Q: A tryptophan lies on a strand near the C-terminus of the target, a condensation domain-containing protein from Granulicella mallensis. What makes a nanobody suit the surface around it?
The target sequence is: MQQSAEKSIWIGMAAVKPRPGSETLSGSVSGAFVNVLTWASDSFEFREKAKELMDYLALDLIGVEDEEPLSERQKTGDMEPDITQIALEMKDNLRSIRYTTFHTWTETNA
The starting nanobody is: DVQLQESGGGLVQAGGSLRLSCAASGSLSRGFLRGWWRQAPGKEREFVARIIGSRYKTLADSVKGRFTISIDSAENTLALQMNRLKPEDTAVYYCFARGSKSYWGQGTQVTVSS

Predicted complex (target, then binder):
């Protein structure tokens, strides 16, 4: 039986900055963006879970954009390579919060 | 693969304005880093502006207050509004996008005359 009839897998972009001591982002990185996937019923729950993930990773969450049900994203075909496999793994764990590759930047470089 | 195409370049007198656009042929993931670089004759390519997602913007000090970078989400196009143009802004302007790979446009010439 599904947990809550209204939850589905959501995807969204998180923009983050490293905290002092973070091992997830190192070197001269000023910030990064990453896609986050989690079970959620709405954008608010998605953002709460994204914040929880980033706190665990010792990253400051500076914004979330384009969060939506993964089913809506799949209609466009515009997805990173591993998203389908990640979503399959998530179907067996309704509490999982997953993420893709971090894409980093510095102040003046792409 | 993604291909980027700039448009909107041209010749304008100092004090004038131009708006550059960059269209992608192919799919770009949302949340890509996108931006504009420029290269004047005899100089190295230099950073002009960058946007992460739709709102996290950085502009070079030399263009702050004069240039604005934006994304048209309906058209998925990157724009650079250039106001109060100076002869020093004369350059080829390149669109850039980065996700798992980096992509550069072919460039569009901007010439600012006195």
């Amino acid at each position: 039986m599904q947990q809550s009839a209204e939850k589905s897998i959501w995807i969204g972009m998180a923009a983050v900055k490293p905290r002092p001591g973070s091992e997830t982002l190192s070197g001269s990185v000023s910030g990064a963006f990453v896609n986050v996937l989690t079970w959620a019923s709405d954008s608010f729950e998605f953002r709460e879970k994204a914040k929880e993930l980033m706190d665990y990773l010792a990253l400051d969450l500076i914004g979330v954009e384009d969060e939506e049900p993964l089913s809506e994203r799949q209609k466009t075909g515009d997805m990173e390579p591993d998203i389908t496999q990640i979503a399959l793994e998530m179907k067996d764990n309704l509490r999982s919060i997953r993420y893709t590759t971090f894409h980093t930047w510095t102040e003046t470089n792409a | 693969d993604v291909q980027l195409q700039e448009s909107g370049g041209g010749l304008v007198q100092a004090g004038g304005s131009l708006r550059l656009s960059c269209a992608a042929s192919g799919s770009l993931s949302r949340g890509f880093l996108r931006g504009w670089w420029r290269q004047a004759p005899g100089k190295e390519r230099e950073f002009v502006a960058r946007i992460i997602g739709s709102r996290y913007k950085t502009l070079a000090d030399s263009v702050k207050g004069r240039f604005t970078i934006s994304i048209d989400s309906a058209e998925n196009t990157l724009a650079l509004q250039m106001n109060r143009l100076k002869p020093e802004d004369t350059a080829v302007y390149y669109c850039f996008a980065r996700g798992s790979k980096s992509y550069w446009g072919q460039g569009t010439q901007v010439t600012v005359s006195s």

A: We can judge candidate by candidate, each made from the running best and compared with it. All structures and outcomes here are computed, and none is measured. Numbering runs sequentially along each chain, without an antibody scheme. The starting nanobody has no reliable pose, so its contacts are unknown.

Q: Take p.Ser27Asn in CDR1 with p.Ser54Asp in CDR2. Is this variant predicted to be the better binder?

A: No, predicted worse. It also lacks a dependable pose, so contacts cannot explain why.

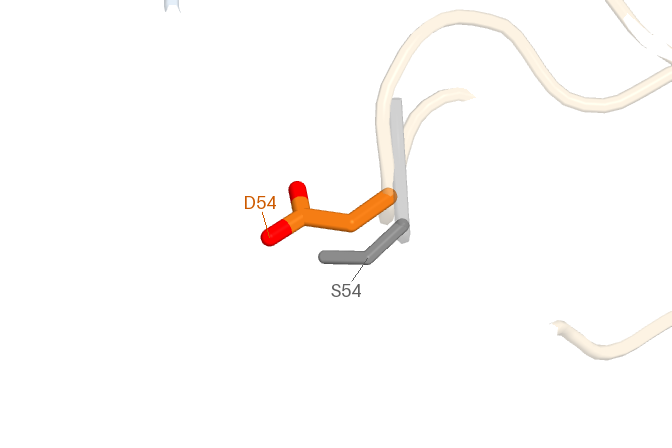
The p.Ser54Asp change, with no target residue near enough to draw; close-ups show old side chains gray, new ones orange and target residues blue. Each close-up shows one of several predicted models, with close polar atoms joined by dashes; the text goes by what most predictions agree on, which may be fewer bonds.

Q: What do p.Phe32Trp in CDR1 and p.Arg98Met in CDR3 do to complex formation?

A: It is predicted to be disfavoured. A ring grows and a positive charge goes, but no placement emerges to interpret.

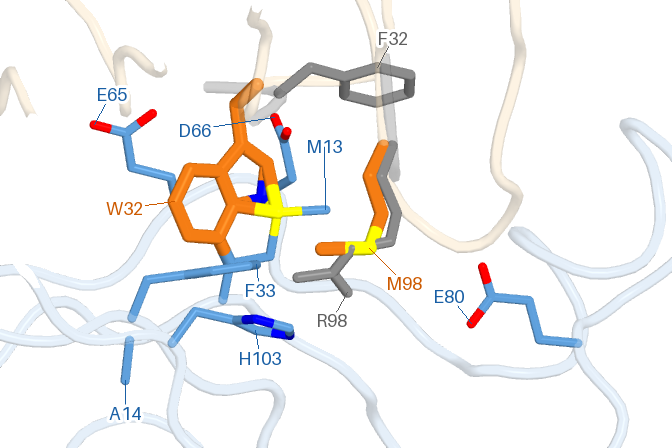
Changes p.Phe32Trp and p.Arg98Met, with target Met13, Phe33 and His103.

Q: Is binding gained or reduced with p.Leu33Arg in CDR1 and p.Ser100Gly in CDR3?

A: Reduced, in the prediction. The pose stays uncertain and the cause unclear, so the starting design remains the running best.

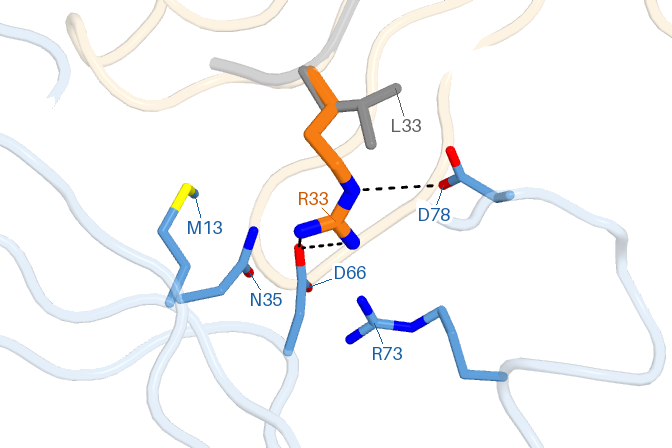
Change p.Leu33Arg, with target Met13, Asp66 and Arg73.

Q: With p.Phe32Trp again, now alongside p.Thr58Glu in CDR2, is binding tightened or loosened?

A: Tightened, by the look of the model, and both changes carry forward. A pose appears in which Trp32 grazes target Phe33 and Glu58 forms a salt bridge with target Lys17. That charge pair may help orient the nanobody, though neither change is tested alone.

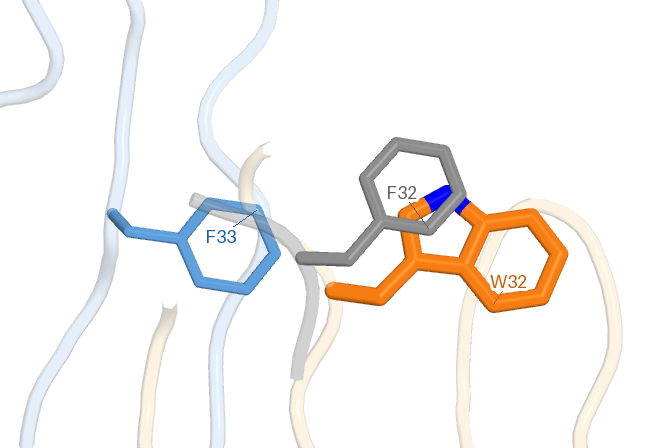
Change p.Phe32Trp, with target Phe33.

Q: Besides Trp32 grazing target Phe33, binder Arg50 in CDR2 rests on target Trp105 and hydrogen-bonds to the backbone of Thr106 and Glu107. Are p.Trp32Asp and p.Arg50Asn bad news for binding?

A: Yes, very bad news in the prediction, and the pose becomes unreliable. Asparagine probably lacks arginine's reach, and aspartate offers little to an aromatic neighbour. Either could be responsible.

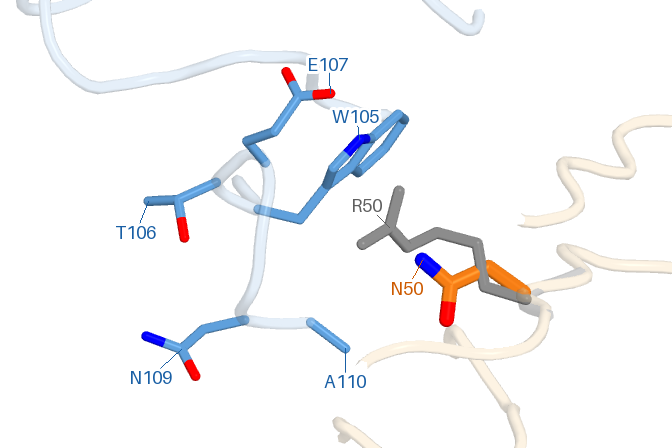
Change p.Arg50Asn on the earlier pose, with target Trp105, Thr106 and Glu107.

Q: Binder Gly53 in CDR2 just brushes target Met13 and Glu65. Is binding preserved with p.Gly53Tyr?

A: No, it is predicted to fall sharply, leaving no trustworthy pose. A large, rigid ring may not fit here.

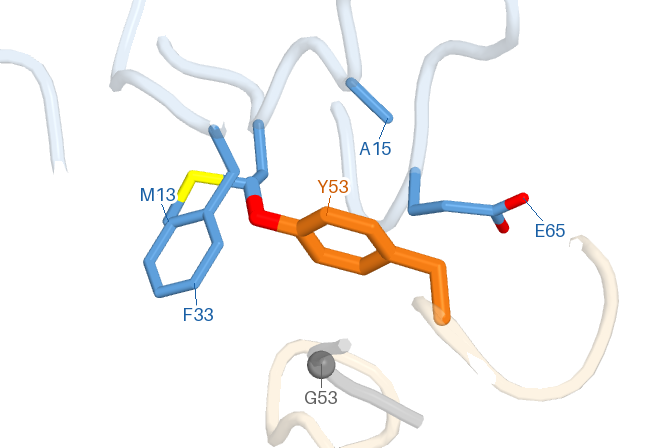
Change p.Gly53Tyr, with target Met13, Ala15, Phe33 and Glu65.

Q: Binder Gly31 in CDR1 lightly touches target Met13 and Phe33. Is p.Gly31Phe predicted to give the better binder?

A: No, predicted worse, with no settled pose. The ring may be awkward to accommodate so close to the target.

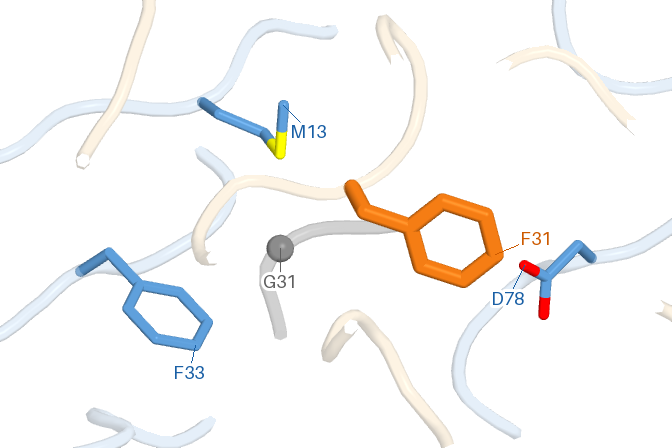
Change p.Gly31Phe, with target Met13, Phe33 and Asp78.

Q: Near those two lightly touching glycines, binder Ser54 hydrogen-bonds to target Glu65, including through backbone. How do p.Gly31Ser, p.Gly53Tyr and p.Ser54Tyr together affect complex formation?

A: It is predicted to be disfavoured, and the placement is uncertain. Tyr53 already fares poorly alone, and Tyr54 may disrupt the serine's bonds, but their shares cannot be separated.

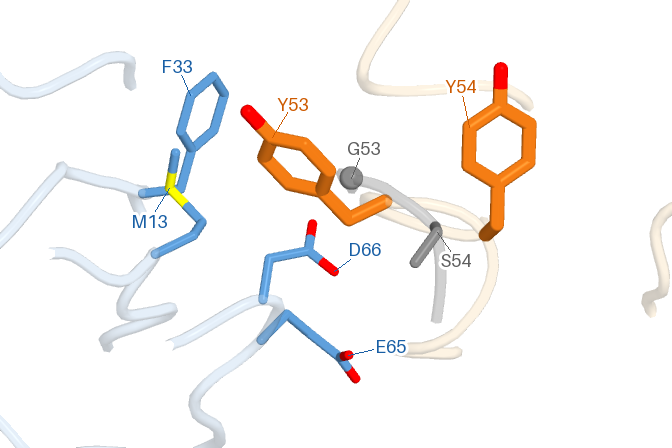
Changes p.Gly53Tyr and p.Ser54Tyr, with target Met13, Phe33, Glu65 and Asp66.

Q: Returning to Gly31, beside target Met13 and Phe33, is binding gained or reduced with p.Gly31Met?

A: Gained, as modelled, and this becomes the running best. Met31 has no lasting target contact. Elsewhere, Trp32 gains a hydrogen bond to target Asp66, Tyr56 settles against target Lys17, and Arg55 is no longer near the like-charged target Arg47, although Asp61 approaches target Glu107. The benefit seems indirect, perhaps through loop shape.

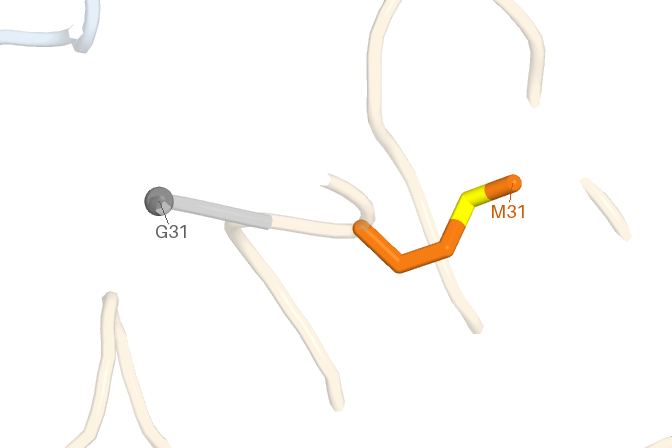
Change p.Gly31Met, with no target residue near enough to draw.

Q: In CDR3, Arg98 lies against target Phe33, His103 and Ala110 and hydrogen-bonds to the Thr104 backbone, while Gly99 skims target Phe33 and His103. Do p.Arg98Ser and p.Gly99Leu tighten or loosen binding?

A: They loosen it greatly, going by the prediction, and no clear pose survives. Serine probably cannot cover the surface a long side chain does, and leucine may crowd the loop.

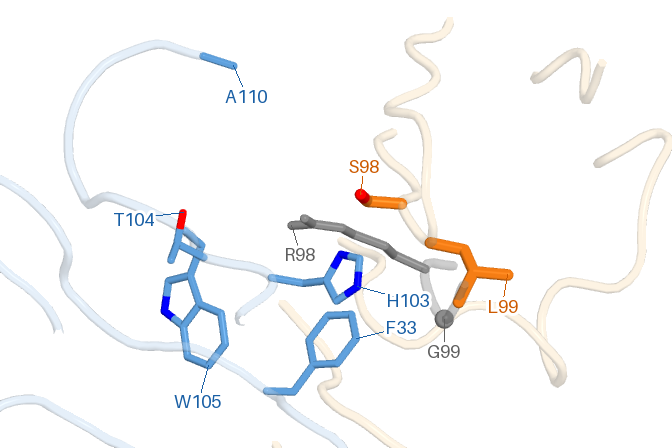
Changes p.Arg98Ser and p.Gly99Leu, with target Phe33, His103, Thr104 and Ala110.

Q: Binder Leu33 sits against target Trp105 and Ala110, and Ser54 still bonds to target Glu65. Is p.Leu33Ile with p.Ser54Asp bad news?

A: Yes, predicted binding is far weaker, without a reliable pose. Aspartate would put a negative charge beside Glu65, and isoleucine's branch near the backbone may spoil the packing.

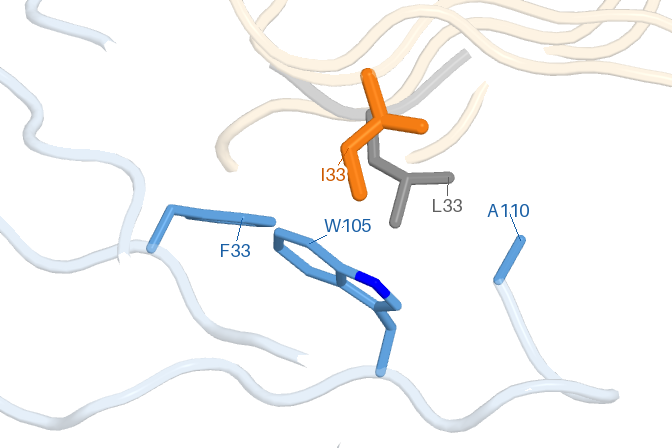
Change p.Leu33Ile, with target Phe33, Trp105 and Ala110.

Q: Binder Ile52 in CDR2 contacts target Trp105, and Gly99 skims target Phe33 and His103. Is binding preserved with p.Ile52Tyr and p.Gly99Ser?

A: No, it is predicted to drop steeply, and the pose is lost. Tyrosine may be too bulky beside Trp105, or CDR3 may need glycine's flexibility.

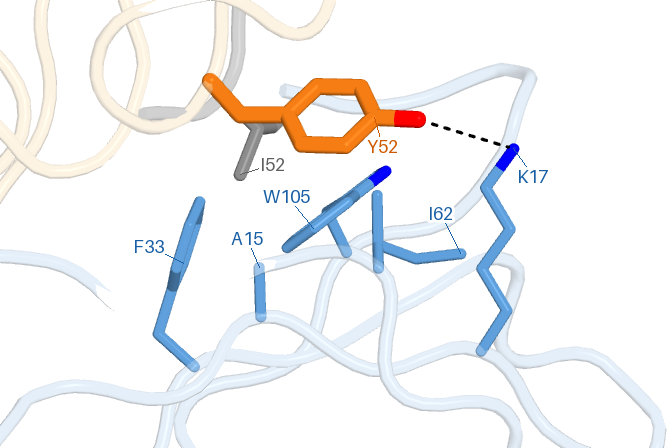
Change p.Ile52Tyr, with target Phe33, Ile62 and Trp105.

Q: Gly53 brushes target Met13 and Glu65, and Arg98 contacts target Phe33, His103, Ala110 and the Thr104 backbone. Do p.Gly53Leu and p.Arg98Met make the better binder?

A: Yes, predicted better, and both are kept. The pose shifts, with Leu53 nestling against target Ala15, Phe33, Val64 and Glu65, and Met98 against target Phe33, His103 and Thr104. Binder Arg30 trades packing on target Arg73 for a salt bridge with Asp66. Trp32 gives up its bond to Asp66 and meets target His103. Added nonpolar packing plausibly helps, though neither change can take sole credit.

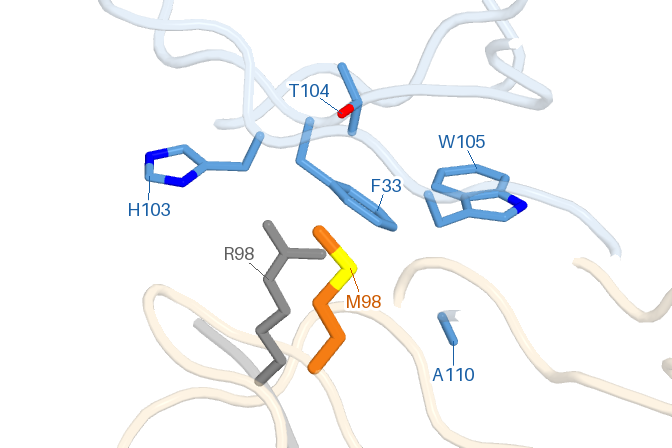
Change p.Arg98Met, with target Phe33, His103, Thr104 and Trp105.

Q: Ile52 now touches target Phe33, Ile62 and Trp105, while Arg55 in CDR2 grazes target Glu65 and Ser100 grazes target His103. What happens to complex formation with p.Ile52Leu, p.Arg55Phe and p.Ser100Thr?

A: It is predicted to be favoured, and all three enter the running best. Leu52 keeps target Phe33 and Trp105, Phe55 lies over target Gly63, and Thr100 still only grazes His103. Binder Leu33 gains packing on target Ala110, Trp37 swaps a backbone bond to target Glu107 for packing on Thr108, and Arg50 bonds to the Ala110 backbone, clear of target Lys17. Glycine leaves room for a ring to lie flat, so Phe55 may contribute, along with the closer fit at the target's tail.

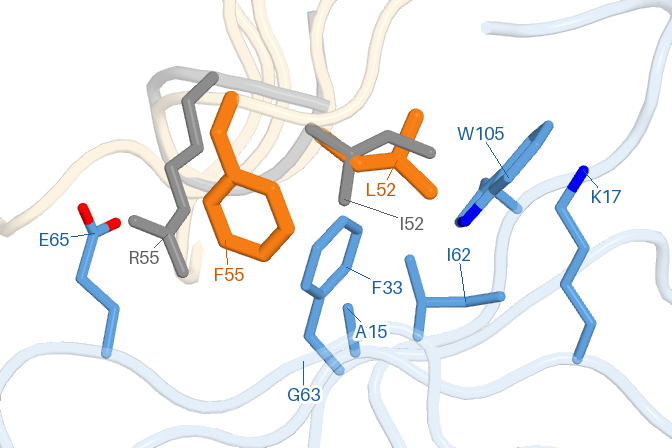
Changes p.Ile52Leu and p.Arg55Phe, with target Phe33, Gly63, Glu65 and Trp105.

Q: Binder Leu33 touches target Phe33, Trp105 and Ala110, Leu52 shares the first two, and Phe55 covers target Gly63. Is binding gained or reduced with p.Leu33Phe, p.Leu52Ile and p.Phe55Asn?

A: Reduced, according to the model. The binder's new phenylalanine keeps both target rings but loses Ala110, Ile52 loses Trp105, and Asn55 finds no steady partner. Arg50 loses its Ala110 bond and is again near target Lys17. Packing gained by Tyr56 and Met98 apparently does not compensate.

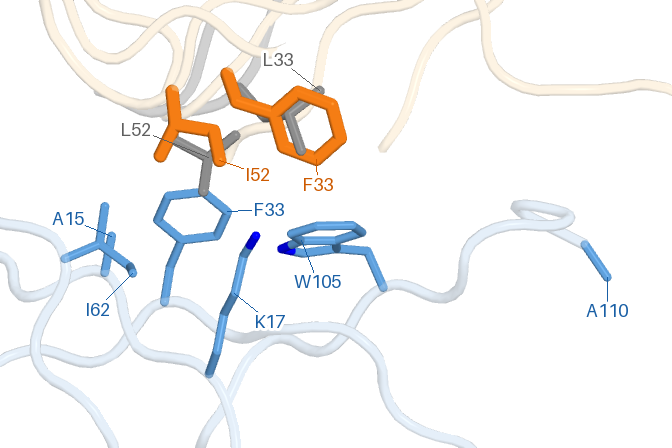
Changes p.Leu33Phe and p.Leu52Ile, with target Phe33, Trp105 and Ala110.

Q: Binder Leu53 rests on target Ala15, Phe33, Val64 and Glu65. With p.Leu53Ile, is binding tightened or loosened?

A: Much loosened, by the look of the prediction. Ile53 contacts target Ile62, Gly63 and Glu65, leaving Ala15, Phe33 and Val64. Binder Leu33, Trp37 and Arg50 also lose contacts with the target's tail. The two side chains are isomers, so the position of the branch probably decides the fit.

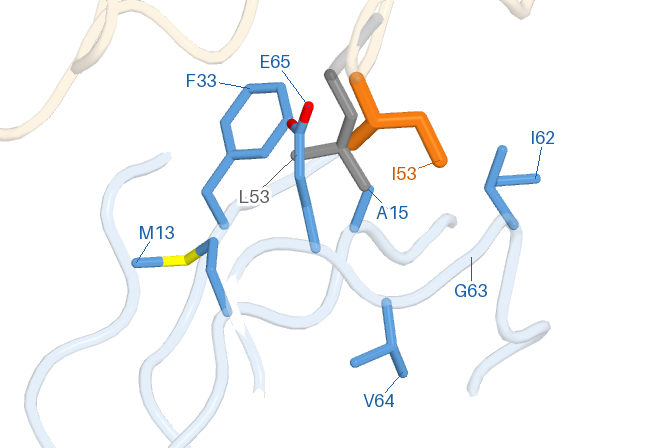
Change p.Leu53Ile, with target Ala15, Phe33, Ile62, Val64 and Glu65.

Q: Which design is best overall?

A: The one carrying p.Gly31Met, p.Phe32Trp, p.Ile52Leu, p.Gly53Leu, p.Arg55Phe, p.Thr58Glu, p.Arg98Met and p.Ser100Thr. It is predicted to bind far better than the start, with a confidently modelled interface.
Its sequence is: DVQLQESGGGLVQAGGSLRLSCAASGSLSRMWLRGWWRQAPGKEREFVARILLSFYKELADSVKGRFTISIDSAENTLALQMNRLKPEDTAVYYCFAMGTKSYWGQGTQVTVSS

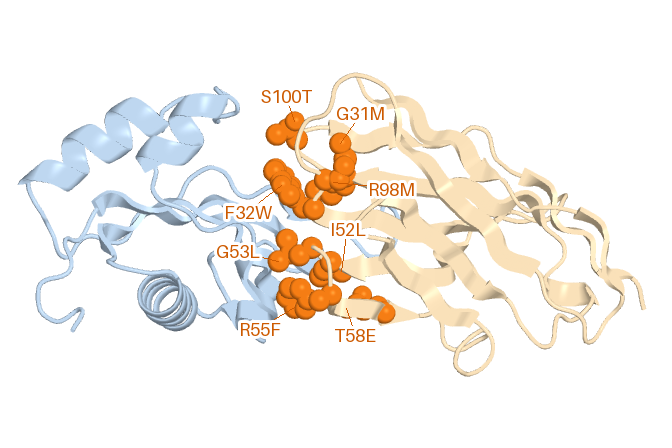
The whole final complex, target pale blue and binder pale orange, with side chains that differ from the start as orange spheres.

Q: What does this target want from a binder?

A: The predictions favor nonpolar cover over target Phe33, His103 and Trp105, supplied by binder Trp32, Leu33, Leu52, Leu53 and Met98. Leucine at 53 has the most direct support. Aromatic side chains extend the interface, with Phe55 on target Gly63, Tyr56 on target Ile62, and Trp37 and Phe96 on target Ala110.

Around that centre they favor matched polar partners: binder Arg30 with target Asp66, Glu58 with target Lys17, Ser54 with target Glu65, and Arg50 lying on target Trp105 while pairing with Glu107. Methionine at 31 seems to help indirectly.

They disfavour tyrosine or isoleucine at binder position 53 and phenylalanine at 31. With less certainty, since these changes come only in combinations, they also argue against aspartate at 32 or 54, tyrosine at 52, short side chains at 50 or 98, and replacing Leu33 or Gly99.